Mutational analysis of a minibinder against a Cobitinae cystatin-A-like protein

Target, cystatin-A-like isoform X1 from Cobitinae: MMGSIENCLQIITAMENKIGEWSPEMPATQEIQEISDQVKPDAEKAVNQKFVDFTAIRYKVLFLCGGTHYLIKVNVGGDEYIHLKVVRVLMSQGIEKIQFDGYQYPKTLDDPLTPF

Starting binder, 94 residues: SSALAARAIVATAEAFKMLVAGEPAREVVEEFARALGIDLNDPDYKEFLKKVEETHKELMKERGKNEEKVIALEKKLMRHLRDMVEKVLRRAAQ

This is the structural model for those sequences.
């Protein structure tokens, strides 16, 4: 049986251990769609292709309190998908910057969002 | 006490969030101390503040540049907070 102090310290240690861990895959939110739209031009340049459809479906997040990393599965039409890597960095003065950090294309619906 | 332990968990999460967001370290640590009833003249507090200020400064320099180092520095910040919480709780239990 663990005392009150040990329980408290164990909870804080669990917080520490989650730093740098990727979340499970989750359904995309409106915020994720907005992030995807912001990096769409960079993704199009990298792939050398224009995408008429660009609908975020699922994502994973790596929470670093100084910045947030995303892996995003985006439908680009029919059964074709692109996986995006995106970094949201908190700059000084509270200003955020969204950065395209890579991609995997083409992907299928069933391809898992594996960290890259 | 159990109430102090619950406050310590909340105070740690809030201090960590504010530190990694780039808030001034001294202000964050003073609020943390206030939440836990820490004497600001205590040598243990002064050592804790120094460690947090040093780690926070390094974190702000590495943020956006070296992901592996940022993870290590954020974990180090959490360890500083945890170590101070342990001192507070063990003193209260005496």
């Amino acid at each position: 049986m663990m005392g009150s102090i040990e329980n408290c310290l164990q909870i804080i240690t669990a917080m520490e251990n989650k730093i740098g861990e990727w979340s499970p895959e989750m359904p995309a939110t409106q915020e994720i769609q907005e992030i995807s739209d912001q990096v769409k031009p960079d993704a199009e340049k990298a792939v050398n292709q224009k995408f008429v459809d660009f609908t975020a479906i699922r994502y994973k997040v790596l929470f670093l309190c100084g910045g947030t990393h995303y892996l995003i599965k985006v439908n680009v039409g029919g059964d074709e998908y692109i996986h995006l890597k995106v970094v949201r960095v908190l700059m000084s003065q509270g200003i955020e910057k969204i950065q395209f950090d890579g991609y995997q294309y083409p992907k299928t619906l069933d391809d898992p969002l594996t960290p890259f | 006490s159990s109430a102090l332990a619950a406050r310590a968990i909340v105070a740690t999460a809030e201090a960590f969030k504010m530190l990694v967001a780039g808030e001034p370290a001294r202000e964050v640590v003073e609020e943390f101390a206030r939440a836990l009833g820490i004497d600001l003249n205590d040598p243990d507090y002064k050592e804790f503040l120094k460690k947090v200020e040093e780690t926070h400064k390094e974190l702000m320099k590495e943020r956006g540049k070296n992901e592996e180092k940022v993870i290590a520095l954020e974990k180090k910040l959490m360890r500083h907070l945890r170590d101070m919480v342990e001192k507070v709780l063990r003193r209260a239990a005496q």

The site is a largely hydrophobic surface running along the target's N-terminal helix (I5, C8, L9, I11, I12, M15), past I19 and G20, to L64, C65 and G66. Target E6, T13 and E16 offer polar partners. The binder covers this surface with its first and fourth helices. All structures and binding outcomes here are computed rather than measured. Mutations are in the binder, and each variant is built on and compared with the incumbent, the best design so far.

R79K is predicted to retain the affinity of the starting design. Lysine, like arginine, lies against target E16 from helix 4 and forms a salt bridge with it. The two cations appear interchangeable here, and R79 stays.

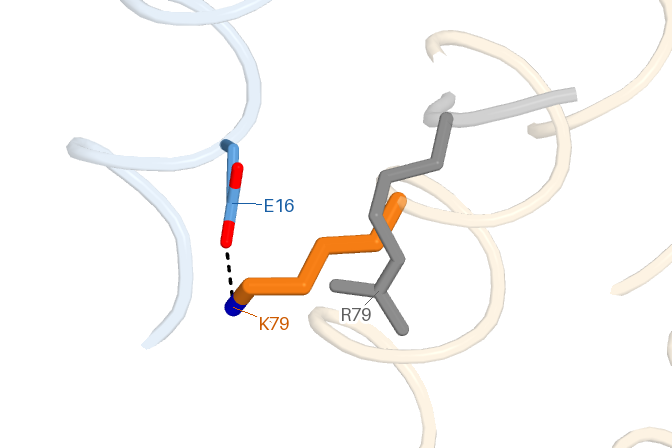
R79K beside target E16, with the old side chain gray, the new one orange and target residues blue. Dashes in these pictures mark polar contacts in a single prediction; the description keeps to bonds found in a majority of the models.

For A13V, the binding outlook is likely neutral. In helix 1, alanine only grazes target M15, whereas valine packs against it. However, binder M78 loses M15 and binder A5 loses target C8, which may cancel the gain. The mutation is not kept.

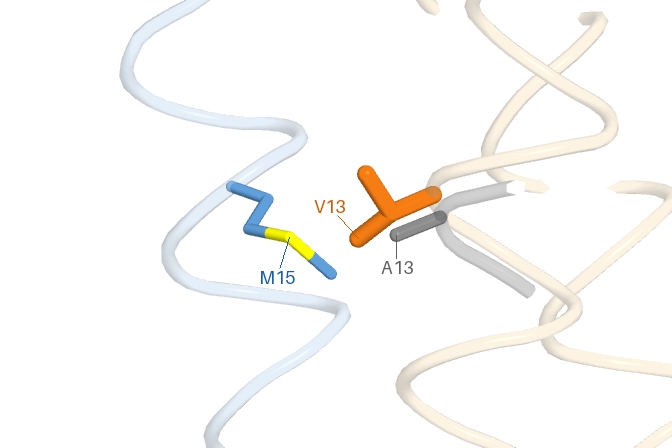
A13V with target M15.

A21I is predicted to be neutral for binding. This helix 1 alanine is only marginally in reach of target L90, and isoleucine finds no lasting partner, while binder M78 loses target I19. The added hydrophobic bulk appears to go unused, and the starting design remains the incumbent.

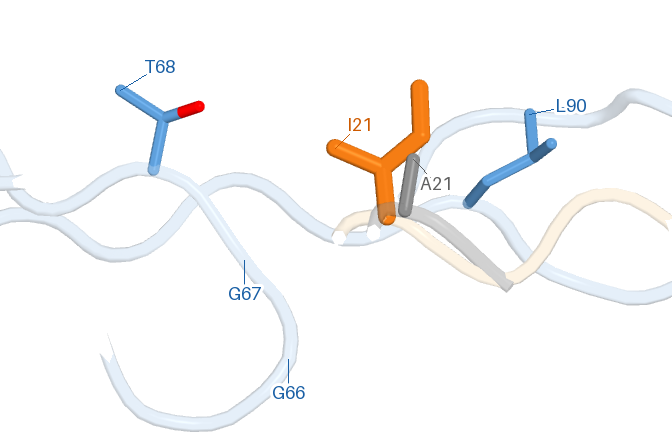
A21I near target G66, G67, T68 and L90, with the old binder superposed on the new pose.

Predicted affinity after F16Y/V70I stands above that of the incumbent. In helix 1, tyrosine keeps phenylalanine's contact with target I19 but gives up C65. In helix 4, isoleucine reaches target L64 and C65, where the smaller valine had no stable contact. Binder L59 and R63 also settle against C65. Fuller packing around this part of the target plausibly explains the gain, although neither mutation can be credited alone. Both are carried forward.

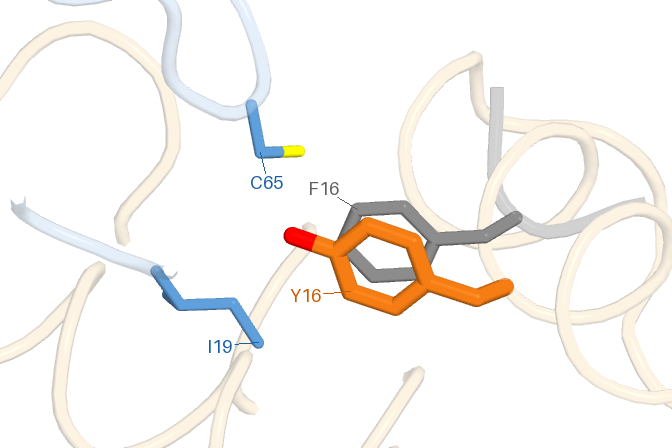
F16Y with target I19 and C65.

T12F/I71W is predicted to reduce affinity sharply. Binder T12 in helix 1 rests on target I12, and binder I71 in helix 4 fits against target I19, G20 and L64. With aromatic rings at both positions, no reliable bound arrangement emerges. Crowding at either site is a reasonable inference, and the pair is discarded.

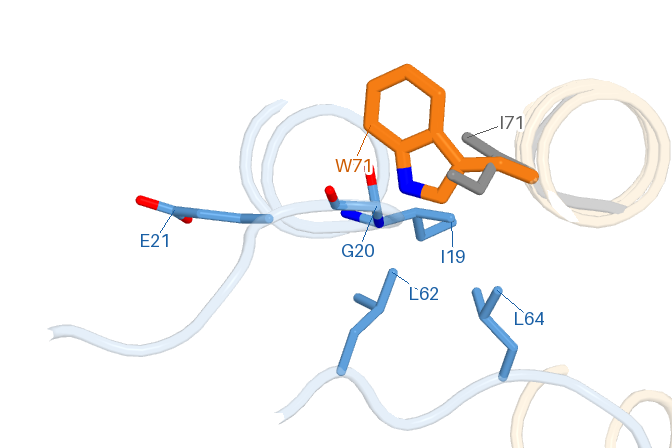
I71W near target I19, G20, E21, L62 and L64, with the variant superposed on the earlier design's pose.

For R79Q, the binding outlook is likely positive. Glutamine still lies against target E16, but a hydrogen bond replaces the salt bridge. Together with the lysine result, this suggests that a positive charge is unnecessary and a neutral donor suits E16, though the contacts do not explain why it does better. This variant becomes the incumbent.

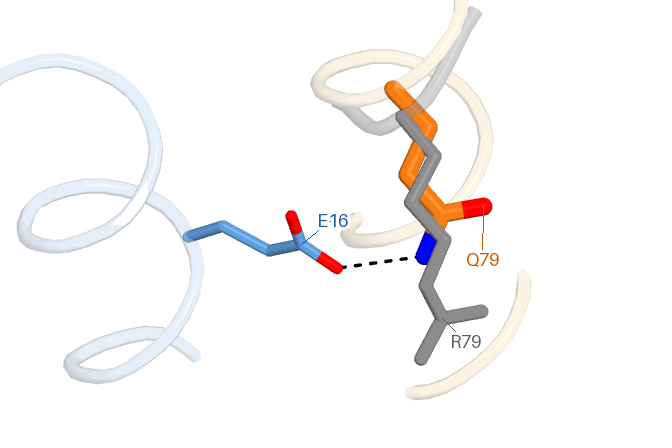
R79Q with target E16.

L59F is predicted to be strongly detrimental to binding. Leucine in helix 3 packs against target C65, but phenylalanine makes no persistent contact with the target. Binder R63 also loses target C65 and G66, and binder A13 loses target M15. The rigid ring may fit poorly enough to shift the surrounding interface, so L59 is retained.

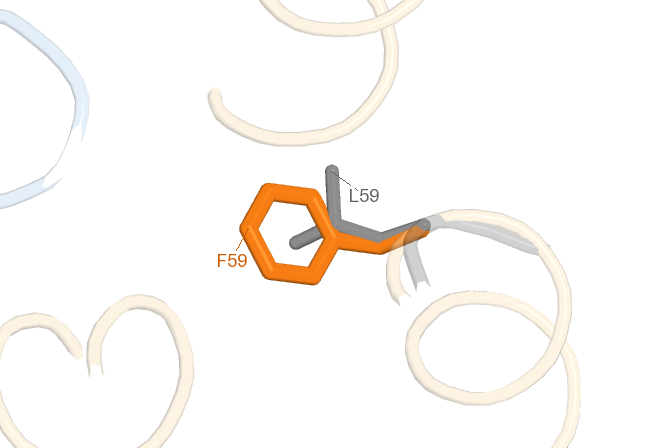
L59F, with the old binder superposed on the new pose and no target residue close enough to be drawn.

Predicted affinity after R82F stands far below that of the incumbent. Arginine in helix 4 does two jobs, packing against target L9 and I12 and donating a hydrogen bond to target T13. Phenylalanine preserves only the packing. Farther away, binder L59 and R63 lose target C65, and R63 loses G66. The missing hydrogen bond may help hold the binder in position, and R82 stays.

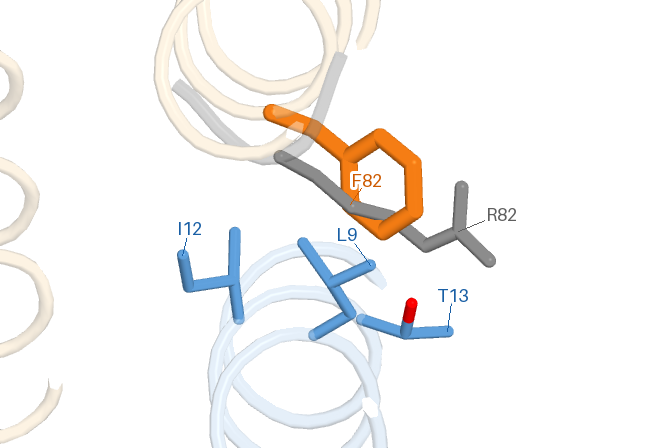
R82F with target L9, I12 and T13.

E74D is predicted to improve affinity greatly. Both acids, on helix 4, hydrogen-bond to the backbone of target C65, but glutamate packs on target I19 whereas aspartate packs on L64 and C65. Nearby contacts rearrange as well. Binder V20 moves from target C65 to F63 and L64, binder R63 moves from C65 to target V89, and binder G64 gives up its backbone hydrogen bond with C65. Making the same hydrogen bond with a side chain one methylene shorter probably seats the binder more snugly against the target strands. E74D joins the incumbent.

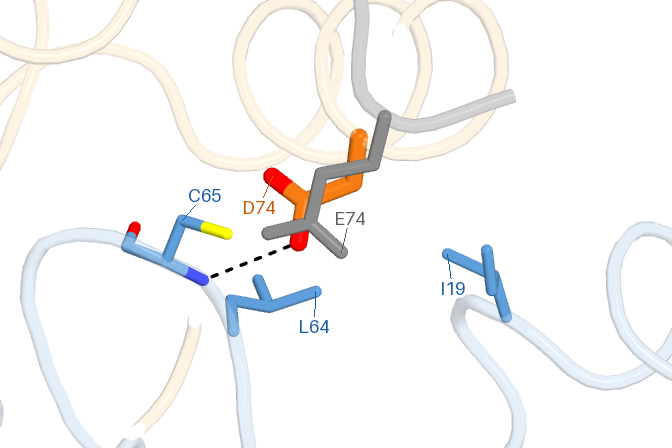
E74D with target I19, L64 and C65.

For Y16K/E86D, the binding outlook is likely very negative. Lysine still touches target I19, and aspartate in helix 4 still touches target L9, while binder D74 shifts from target L64 to I19. These modest changes do not readily explain the size of the loss. A charge beside I19 or a shorter side chain over L9 could contribute, and neither mutation is kept.

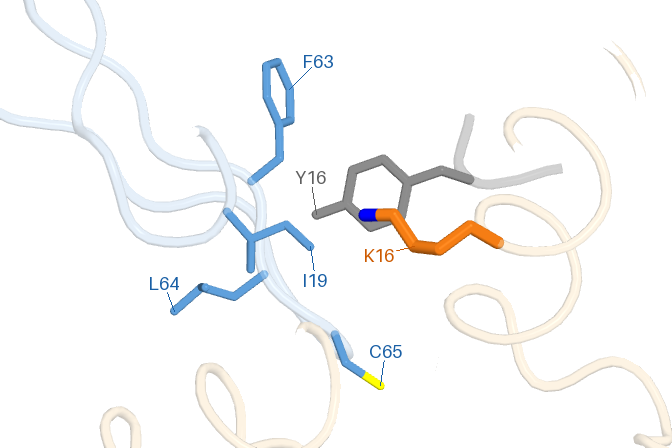
Y16K with target I19, F63, L64 and C65.

K75R is predicted to be neutral for binding. Arginine preserves lysine's packing from helix 4 onto target E16 and I19 and adds a hydrogen bond to the I19 backbone. That bond brings no evident advantage, perhaps because it replaces one with water. K75 remains.

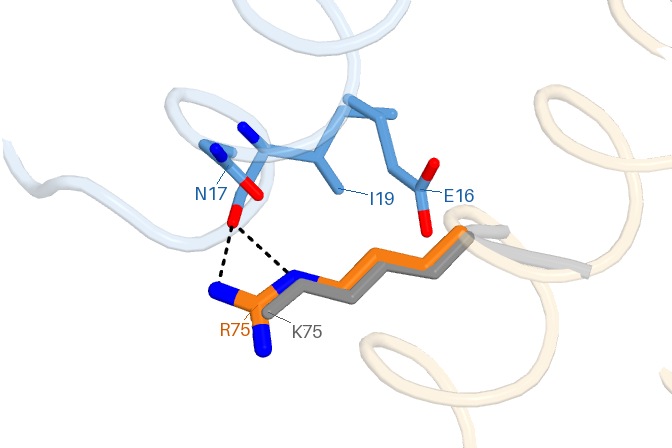
K75R with target E16, N17 and I19.

Predicted affinity after E67M stands level with that of the incumbent. Glutamate in helix 4 packs against and hydrogen-bonds to target H69 and forms a salt bridge with target K85. Methionine instead packs against target W22, H69 and K85. Nonpolar contact seems to compensate for the lost polar bonds, and the incumbent is unchanged.

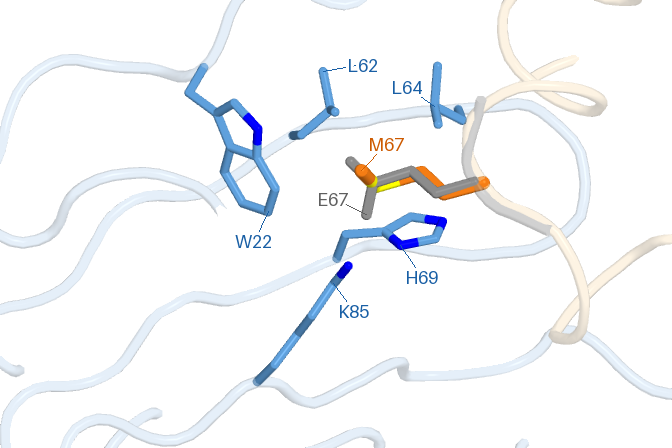
E67M with target W22, L62, L64, H69 and K85.

A8Y/K75N is predicted to weaken binding severely. Binder A8 in helix 1 just brushes target C8, and binder K75 lies across target E16 and I19. The variant yields no dependable model of the complex. Tyrosine may be too large, or asparagine too short to stand in for lysine, but the effects cannot be separated. The pair is dropped.

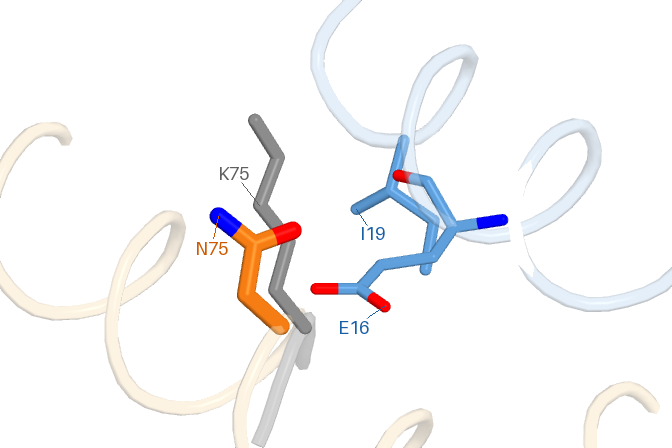
K75N near target E16 and I19, with the variant superposed on the earlier design's pose.

For Y16I/D74F, the binding outlook is likely very negative. The mutations replace the ring resting on target I19 and the carboxylate bonded to the target C65 backbone, and the binder can no longer be placed with confidence. Phenylalanine cannot make that hydrogen bond and needs much more room, although isoleucine may share responsibility. Neither is adopted.

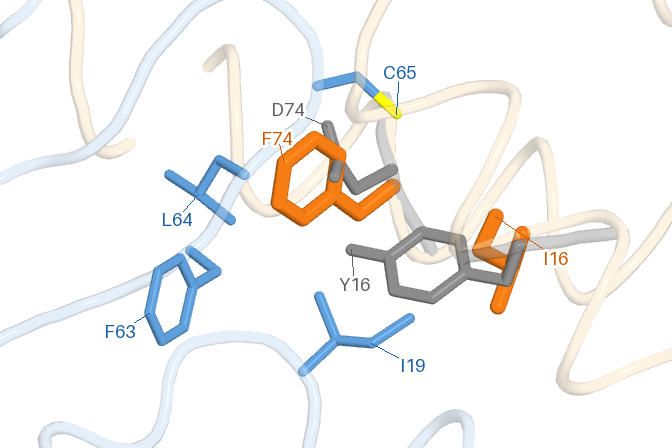
D74F and Y16I near target I19, F63, L64 and C65, with the variant superposed on the earlier design's pose.

S2D is predicted to be neutral for binding. At the start of helix 1, serine has only a glancing contact with target S4, whereas aspartate hydrogen-bonds to it. A bond at this presumably exposed edge seems to add little, and the serine stays.

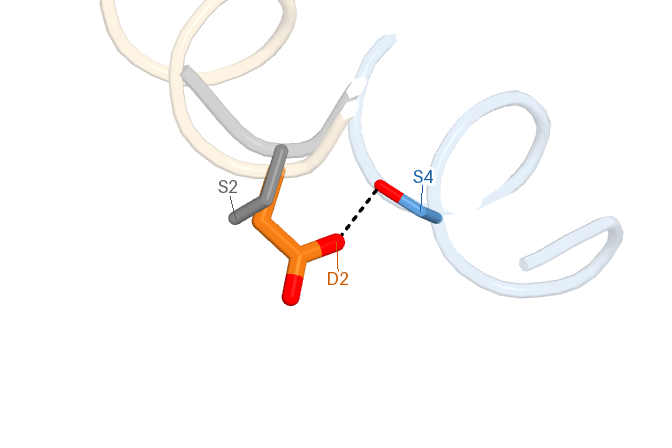
S2D with target S4.

Predicted affinity after Y16H/D74Q stands far below that of the incumbent. Histidine keeps the contact with target I19. Glutamine keeps the hydrogen bond to the target C65 backbone but packs on I19 instead of L64 and C65, much as glutamate did. Binder V20, R63 and G64 likewise return to C65, and V20 and R63 leave target F63, L64 and V89. This reversal supports a role for side-chain length at position 74, although histidine may also contribute. The variant is not kept.

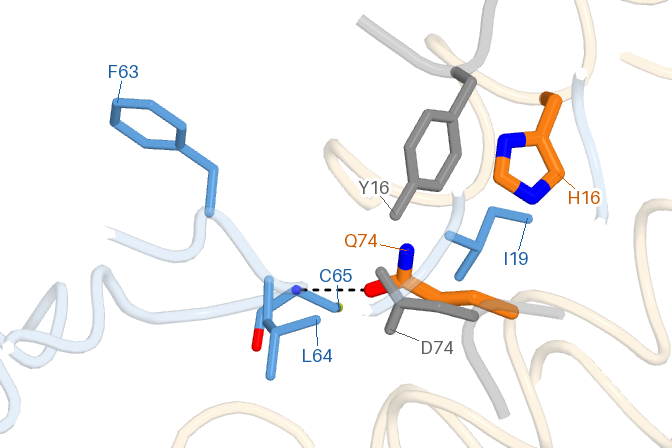
D74Q and Y16H with target I19, F63, L64 and C65.

The best design overall is F16Y/V70I/E74D/R79Q, which has a confidently modelled interface and is predicted to bind far better than the starting design.

Final binder: SSALAARAIVATAEAYKMLVAGEPAREVVEEFARALGIDLNDPDYKEFLKKVEETHKELMKERGKNEEKIIALDKKLMQHLRDMVEKVLRRAAQ

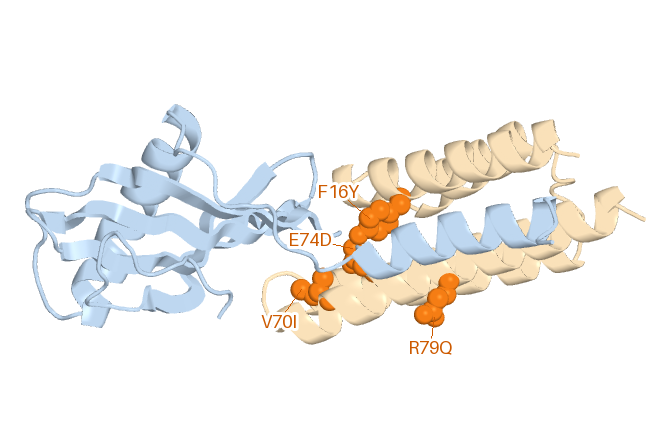
The whole final complex, with the target pale blue, the binder pale orange and the side chains that differ from the start shown as orange spheres.

The predictions favor a binder that covers the target helix with mostly nonpolar side chains, here binder A5, I9, T12, A13, M78, V85 and L89, and surrounds target L64 and C65 with aliphatic ones, here binder V20, L59, I70 and I71. Among the single mutations, the clearest preference is for a short hydrogen-bond acceptor, aspartate, at binder position 74, facing the C65 backbone. Binder position 79 favors neutral glutamine against target E16, and position 82 favors arginine, which both packs and bonds to target T13. Lysine and arginine serve equally at binder position 75, as do glutamate and methionine at 67. Binder Y16 is a sensible choice over target I19, though it is never varied alone.

The predictions disfavor phenylalanine at binder positions 59 and 82. They also caution against aromatic rings at binder positions 8, 12, 71 and 74, and against replacing Y16 or shortening K75 or E86, although that evidence comes only from paired mutations. Added contacts at binder positions 2 and 13, or added bulk at 21, bring no predicted gain.